# Redesigning a nanobody against a Pontibacter TTHB210-like domain-containing protein

Target, a TTHB210-like domain-containing protein from Pontibacter: MLSLVMLFSGCDDYDDKTSPLANQTIHGKTIHVGEGTAYSWATFDEAGNPAAVGVRFSEQAVNTLPQQDNSEGHGHMIYYEMELPQEIMQQTPFKHIVMDWNPMGHPPALYELPHFDAHFYMISSAERKAIGDEVSDPKLMIEPAPRYLPADYIDVQVNVPQMGKHWVDRHSPELNGEKFTQTMIYGSYDGRVIFFEPMYTVEYLQSKPDDTFDLKQPEEFQQKGLYYPTRYGFYYDADKKEYVIWLDNMQLK

Starting nanobody, numbered sequentially: QVQLQESGGGLVQPGGSLRLSCAASGRTFSVLSPSWFRQAPGKEREFVAVASRSGTTAFYADSVQGRFTVSRDDAKNTVYLQMNSLKPEDTAVYYCAITVTTSTGRLAAYWGQGTQVTVSA

Predicted starting complex, target first:
């Protein structure tokens, strides 16, 4: 009786504050990557609010992926689409995750090292796949208003069908003469921010990181009433022999 | 296929100025905007500047902000880098580069061969 209605009615009943999501970790469907596995996951705090969303993938996957360009696929190089748990999609902007494997890296030259991209998309898979190139789909070129991007993020003219328009941090080490290890990218389409994309090299993963970073924030968010991350991180779980990439410290906007 | 040709490098004294040019042939810049990069001895290649396709905005690395200006001439299919108040630390090979999406959806990069800029007394 105190179940669904009380949670949605705004009732101020102290006894009914426990969410069925409280302290839960929920996994998406496991997929094959090389000779290993990957899956999405989400966590919820003591109150049942979104806490984190991420990817786990096995060290075996990294060690067994092709070391040169794959045969032609659709759009980017080799990619792995992961569904998100429904529970996190209902309270955050995220709809799915795509992890791209770039054995030779990709342009611009700053990123031409073996690395992964993890796109945390805020649009459906169908909407993503419908994004055309700048000639056939001029919406790809429409920029978000400046208040929706962090002030330091610049357009370096990387616009990719089935992915989006890319924005990079002008202060990132790799843009300022240091070697690329990891970075955070914003993506857009039709004037909307549609993804966060941590990018991370194989070399960085092999360092077995335990690192967190601030996710630079815009002045304003386009989708209101949703939880947005303020940090991202990389971790090597030695017990499970898995790499973990995640967004956390979620705040209601 | 795109070919990029940088020119305008040379030897200059500290405080001096140079203007680099990047001319494209094969494809037009009308749908692309070249970026400027540089590489000093013993360092990784770093971003310097880019103009938006429309030419109304430009972005610069912190180290060159306020001293360098990027512009474009679409009729000549050429991008320029005006470098003022040059410092010894600006000594590098300067490259023009573009990234394109191929017909198969892959990214490809085209680089010029570079032009040497040397700032020394």
């Amino acid at each position: 009786m105190l179940s669904l209605v009380m949670l949605f009615s705004g009732c101020d009943d102290y006894d009914d504050k426990t969410s069925p999501l409280a302290n839960q970790t929920i996994h998406g469907k496991t997929i094959h990557v090389g000779e290993g596995t990957a899956y999405s996951w989400a966590t919820f705090d003591e109150a049942g609010n979104p806490a984190a969303v991420g990817v786990r993938f096995s060290e075996q996957a990294v060690n067994t992926l092709p070391q040169q360009d794959n045969s032609e696929g659709h759009g980017h190089m080799i990619y792995y689409e992961m569904e998100l748990p429904q529970e996190i999609m209902q309270q955050t902007p995220f709809k799915h995750i795509v992890m791209d494997w770039n054995p030779m890296g990709h342009p611009p030259a700053l990123y031409e090292l073996p690395h992964f991209d993890a796109h945390f998309y805020m649009i459906s898979s169908a909407e993503r796949k419908a994004i055309g190139d700048e000639v056939s789909d001029p919406k790809l070129m429409i920029e978000p208003a400046p208040r929706y991007l962090p002030a330091d993020y610049i357009d370096v003219q990387v616009n990719v069908p089935q992915m989006g328009k890319h924005w990079v941090d002008r202060h990132s080490p790799e843009l300022n003469g240091e070697k690329f290890t990891q970075t955070m990218i914003y993506g857009s389409y039709d004037g909307r921010v549609i993804f966060f994309e941590p990018m991370y090299t194989v070399e960085y993963l092999q360092s077995k990181p335990d690192d967190t970073f601030d996710l630079k924030q815009p002045e304003e968010f386009q989708q209101k009433g949703l939880y947005y991350p303020t940090r991202y991180g990389f971790y090597y779980d030695a017990d499970k022999k898995e790499y973990v990439i995640w967004l956390d410290n979620m705040q209601l906007k | 296929q795109v070919q990029l040709q940088e020119s305008g490098g040379g030897l200059v004294q500290p405080g001096g100025s140079l203007r680099l040019s990047c001319a494209a042939s094969g494809r037009t810049f009308s749908v692309l905007s070249p970026s400027w990069f540089r590489q000093a001895p013993g360092k990784e290649r770093e971003f310097v500047a880019v103009a938006s396709r429309s030419g109304t905005t430009a972005f610069y690395a912190d180290s060159v902000q306020g001293r360098f200006t990027v512009s474009r001439d679409d009729a000549k299919n050429t991008v320029y880098l005006q470098m003022n108040s040059l410092k010894p630390e600006d000594t590098a090979v300067y490259y023009c580069a573009i990234t394109v999406t191929t017909s198969t959806g892959r990214l490809a990069a085209y680089w010029g061969q570079g032009t040497q800029v040397t700032v020394s007394a």

Every structure and binding effect here was computed, with nothing measured.

## Round 1: F59Y/T101E/G105I/R106K

F59Y/T101E/G105I/R106K gave a large predicted loss, and the starting design remained the incumbent. Binder F59 in CDR2 had rested on target I154. In CDR3, T101 had met target P161, G105 had grazed G75 and H76, and R106 had formed a salt bridge with D69. The variant could not be placed reliably, leaving the cause unresolved.

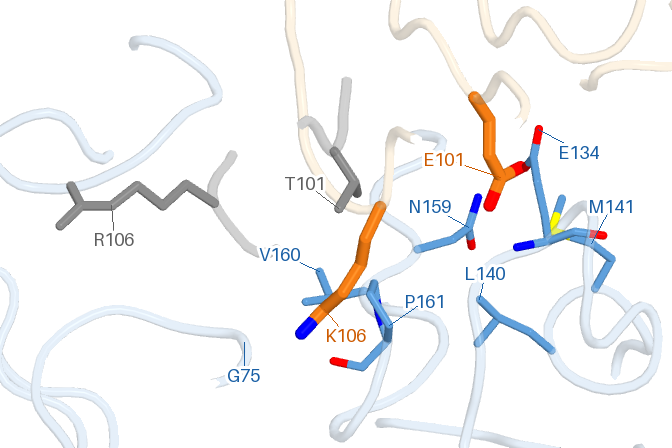
R106K and T101E overlaid on the earlier pose, with old side chains gray, new ones orange and target residues, including G75 and P161, blue. These views use one predicted model apiece and draw its polar contacts as dashes; some don't hold up in repeat predictions, and the text doesn't count them.

## Round 2: R106K/A109D

With R106K/A109D the modelled interaction got stronger, and both changes were kept. K106 traded arginine's salt bridge and packing for a hydrogen bond to the target's S71 backbone. Binder A109, also in CDR3, had packed on target P107; aspartate added P108 and a hydrogen bond to the backbone of target A109. That anchoring may have outweighed the like charge of nearby target E112, though neither change was isolated here.

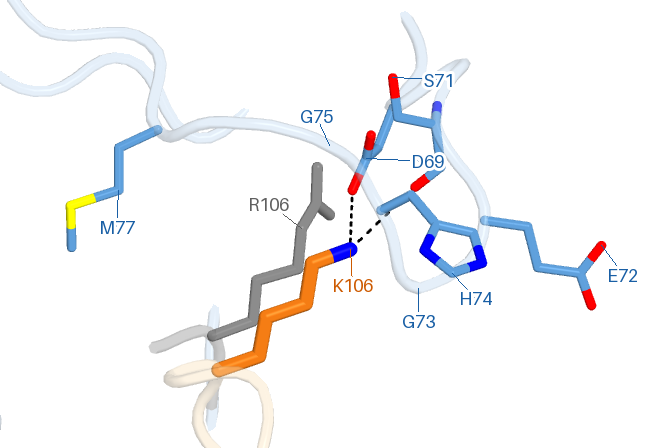
R106K near target D69, S71, E72 and M77.

## Round 3: T104S

T104S left predicted binding about level and was not adopted. Threonine and serine both just brushed target G73, so the methyl group at this CDR3 position apparently contributed little.

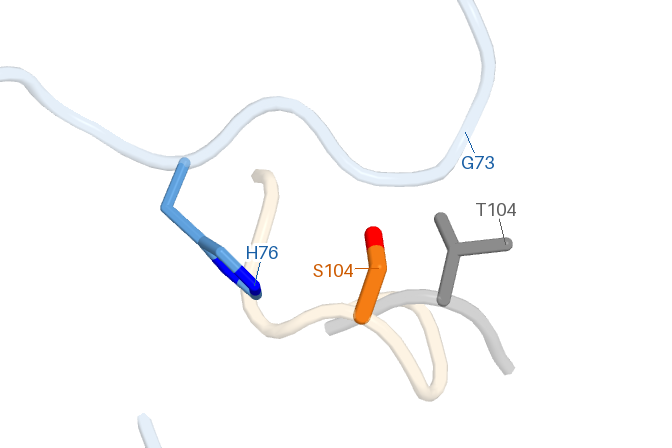
T104S beside target G73 and H76.

## Round 4: R53G

R53G produced a predicted gain and joined the incumbent. The CDR2 arginine had packed on target M141, whereas glycine only skimmed Q157. Elsewhere, binder F47 picked up target V156, F59 reached D155, and Q65 hydrogen-bonded to R170. Removing a bulky side chain may have let neighbouring surfaces settle closer.

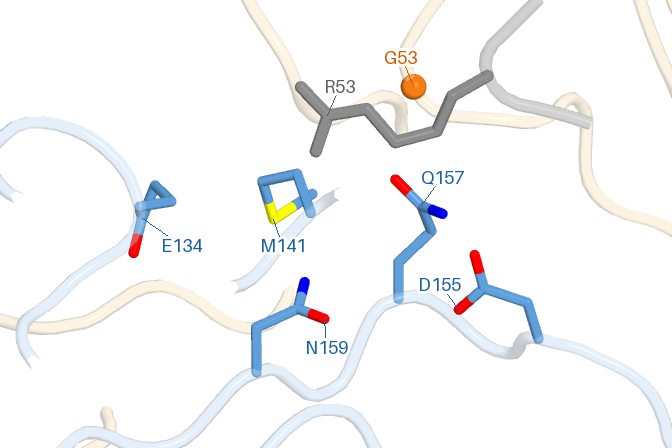
R53G with target M141, D155 and Q157.

## Round 5: D109Y

The modelled interaction became much weaker with D109Y, so aspartate stayed. Tyrosine retained the contacts with target P107, P108 and A109, and replaced the charge repulsion with a hydrogen bond to E112. However, the pose shifted: framework E44 lost target G177 and E178, and F47 lost V156. Accommodating the ring probably cost more across the interface than it earned locally.

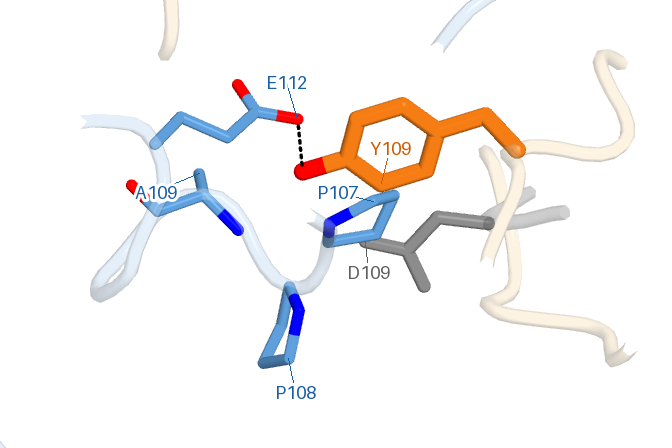
D109Y among target P107, P108, A109 and E112.

## Round 6: G53T/T99L

G53T/T99L was dropped after a predicted loss. T53 restored contact with target M141, and CDR3 L99 extended threonine's packing on V158 to P108 and V156. The added contacts did not explain the result, although refilling position 53 may have undone the benefit of glycine.

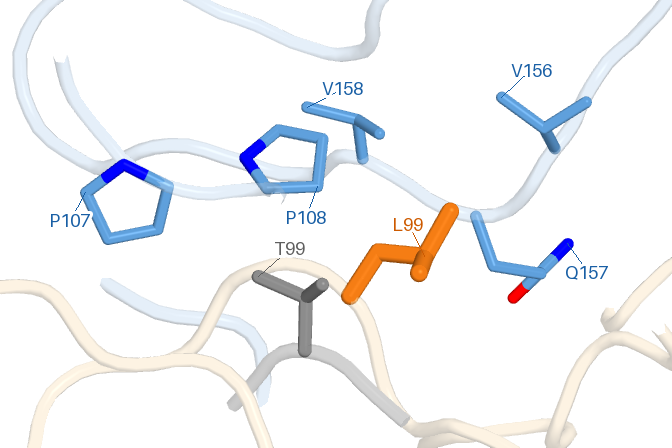
T99L near target P108, V156 and V158.

## Round 7: T101P

T101P weakened the modelled interaction, and the incumbent stood. Threonine had packed against target P161, while proline managed only a glancing contact with E134. Proline also restricts the backbone and lacks an amide hydrogen, which may have suited this stretch of CDR3 poorly.

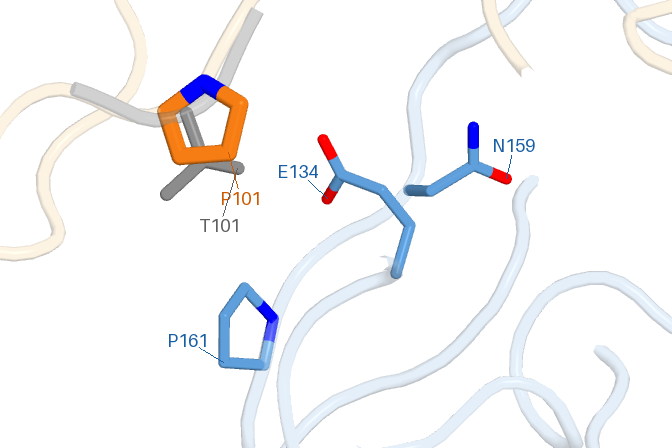
T101P with target E134, N159 and P161.

## Round 8: T104S/K106F/A108Y/D109G

A large predicted loss ruled out T104S/K106F/A108Y/D109G. In the incumbent, K106 had hydrogen-bonded to the backbones of target S71 and G73, D109 had anchored at P107 to A109, and T104 and A108 had been peripheral. No dependable pose emerged for the variant. Removing two polar side chains while adding two rings was a plausible cause, since T104S alone had been neutral.

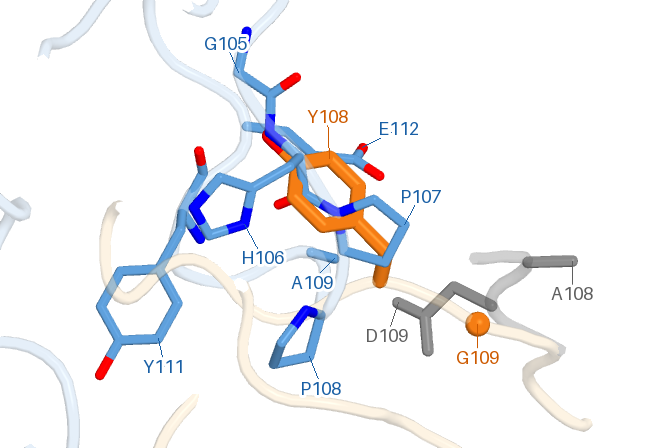
D109G and A108Y overlaid on the earlier pose near target P107, P108 and E112.

## Round 9: A51P/T99L/K106V/A108S

A51P/T99L/K106V/A108S made the modelled interaction weaker and was discarded. L99 added target P108, but V106 exchanged the hydrogen bonds at position 106 for packing on G75. P51 in CDR2 and S108 stayed marginal, like the alanines before them. The contacts gained in round 4 also vanished, and no single change could be blamed.

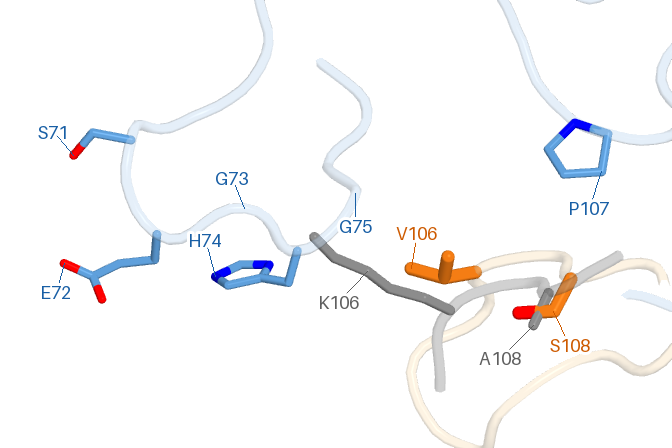
K106V and A108S near target S71, G73, G75 and P107.

## Round 10: V50G/F59L

Predicted binding fell sharply with V50G/F59L, and neither change survived. In CDR2, V50 had lightly touched target D155 and Q157, while F59 had covered I154, D155 and W167. The variant had no trustworthy pose. Leucine may have covered that patch less well than a flat ring, or glycine may have loosened the binder's strand.

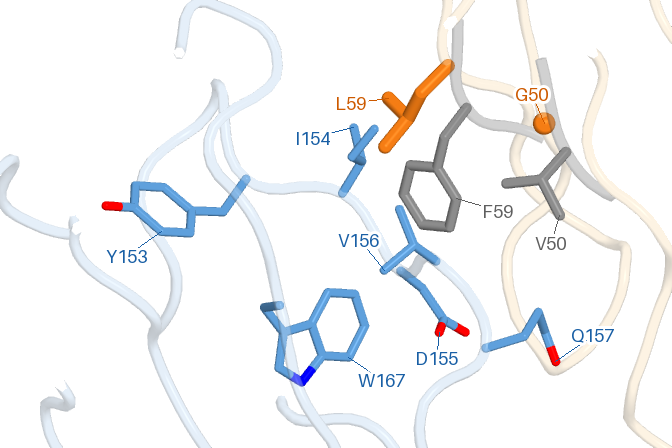
F59L and V50G overlaid on the earlier pose by target I154, D155, Q157 and W167.

## Round 11: F29L/T99V

F29L/T99V brought a predicted gain and became the incumbent. Position 29 in CDR1 had no consistent target contact with either residue. V99 kept target V158 and added P108, while binder S33 gained packing on Q157. Replacing a hydroxyl with a methyl at almost the same size plausibly suited this nonpolar spot, though F29L could have helped indirectly.

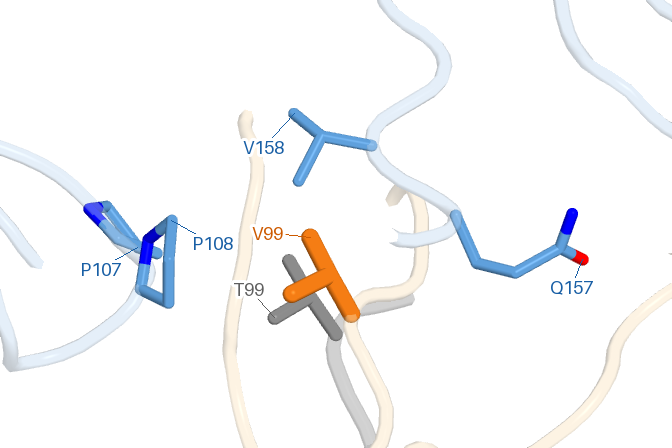
T99V with target P107, P108 and V158.

## Round 12: S33A

S33A made no appreciable predicted difference, so serine remained. This CDR1 residue had packed on target Q157 and made a backbone hydrogen bond to it, whereas alanine scarcely reached it. Those contacts were apparently dispensable.

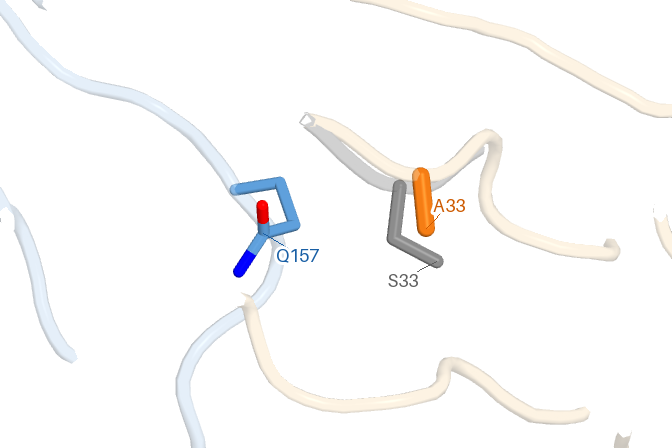
S33A beside target Q157.

## Round 13: V31T

V31T led to a predicted loss and was set aside. The CDR1 valine had packed against target E134 and M141; threonine only grazed those two and Q157. Since the shapes are similar, the hydroxyl was probably a poorer partner for methionine and the glutamate's carbon chain.

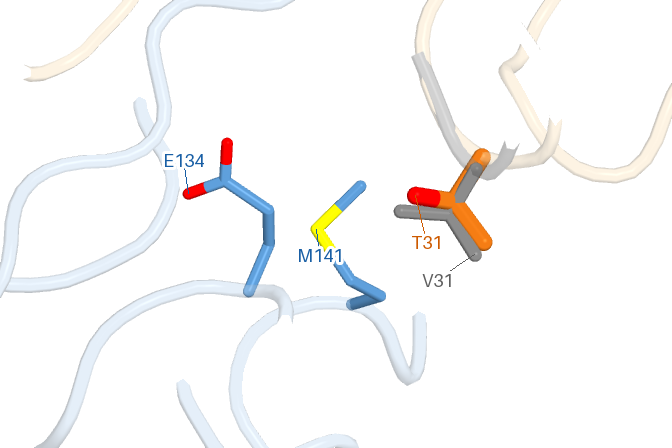
V31T near target E134 and M141.

## Round 14: T57S

The modelled interaction was essentially unchanged by T57S, and the incumbent held. Both residues made only slight contact with target E143, suggesting that this CDR2 position lay at the rim.

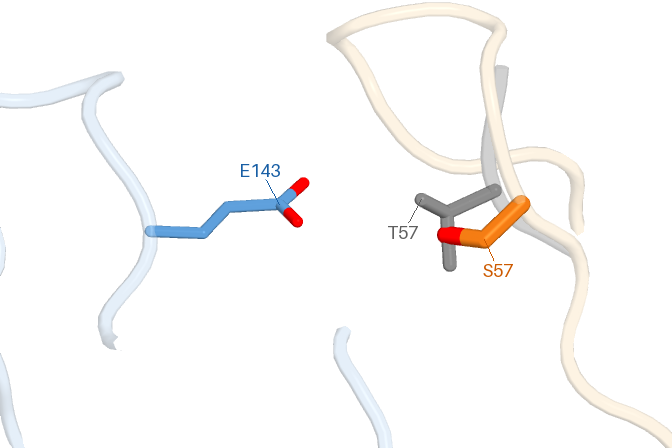
T57S beside target E143.

## Round 15: V99I/G105N

V99I/G105N yielded a weaker modelled interaction and was not retained. I99 kept target P108 but exchanged V158 for P107, and binder D109 lost its packing on P108. N105 turned a faint contact with target P161 into a firmer one. Isoleucine may have crowded the site, though the asparagine's share was unknown.

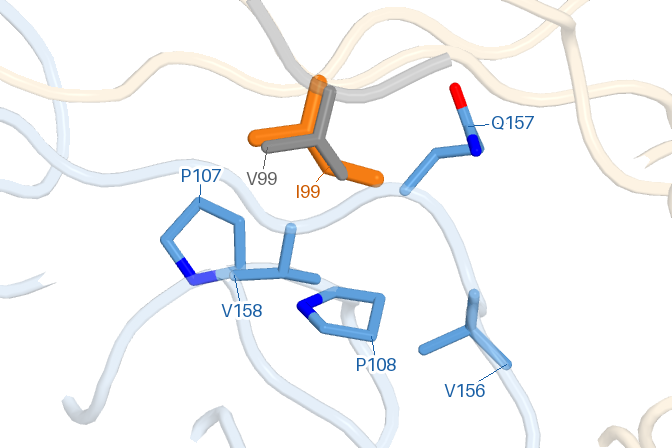
V99I with target P107, P108 and V158.

## Round 16: S35L/F59W/K106Q/L107Q

S35L/F59W/K106Q/L107Q strengthened the modelled interaction, and all four changes were carried forward. At the end of CDR1, L35 replaced a hydrogen bond to the target's V156 backbone with packing on V156 and Q157. W59 met the same target residues as phenylalanine (I154, D155 and W167) with a broader ring.

K106 had by then been packing on target H76, whereas Q106 merely brushed H74 and G75. Q107 kept target P107 but lost V160, which binder T101 took up in place of P161. Better filling along the target strand may have driven the gain, but the changes were never separated.

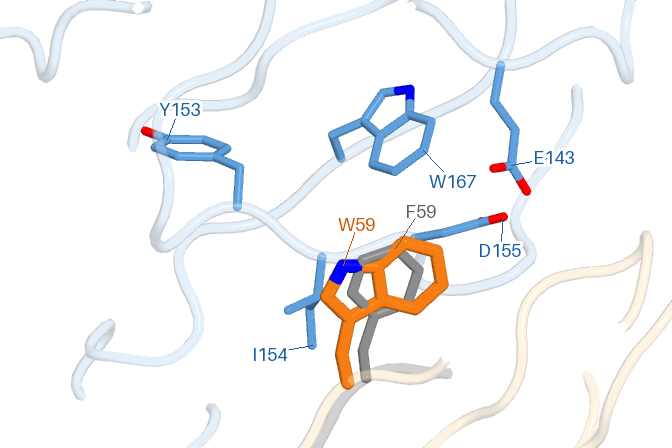
F59W against target I154, D155 and W167.

## Round 17: T101F/A108F

T101F/A108F ended in a predicted loss and was rejected. F101 spread from target V160 across V158 to P161, and F108 packed on E72 and G73 where alanine had only skimmed P107. Meanwhile, binder L32 lost target E134. The rings may have displaced neighbouring loops, but the contacts offered no clear explanation.

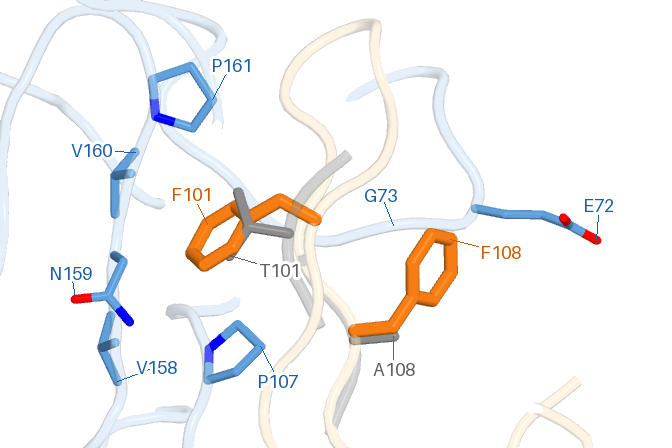
T101F and A108F near target E72, G73 and V158 to P161.

## The final design and what this target wants

The best design was the round 16 incumbent, carrying F29L/S35L/R53G/F59W/T99V/R106Q/L107Q/A109D. Its interface was confidently modelled, and its predicted binding was much stronger than the start's.

Final nanobody: QVQLQESGGGLVQPGGSLRLSCAASGRTLSVLSPLWFRQAPGKEREFVAVASGSGTTAWYADSVQGRFTVSRDDAKNTVYLQMNSLKPEDTAVYYCAIVVTTSTGQQADYWGQGTQVTVSA

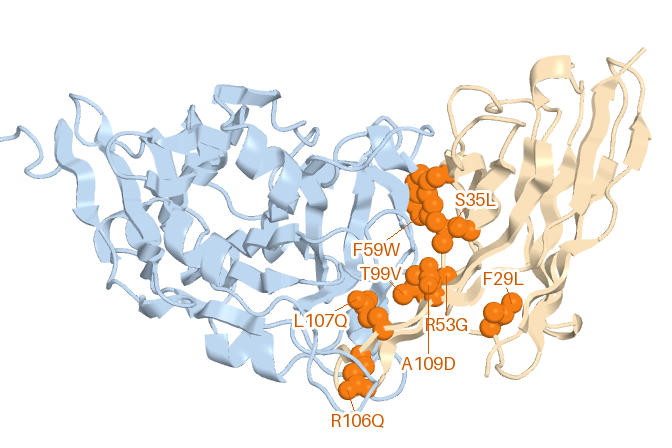
The final complex, with the target pale blue, the binder pale orange and side chains that differ from the start as orange spheres.

The predictions favor nonpolar coverage of the target's I154 to V160 stretch, here supplied by binder L35, F47, W59 and a compact V99 that also reaches target P108. They favor valine over threonine at binder 31, against target M141, and glycine over arginine at 53. At binder 109, aspartate suits the target's P107 to A109 backbone despite nearby E112.

The framework contacts persisted from start to finish but were never varied: binder F37 on target L110, F47 hydrogen-bonded to L175 through the backbone, D62 salt-bridged to R170, and W111 on A109. The initial salt bridge from binder 106 was unnecessary, and small substitutions at 33, 57 and 104 were neutral.

The predictions argue against tyrosine at binder 109, and proline at 101. More tentatively, because these changes came in combinations, they disfavor anything larger than valine at 99, leucine at 59, and aromatic rings at 101 or 108. Extra local contacts often accompanied weaker predicted binding, so a new side chain is best judged by how the whole interface responds.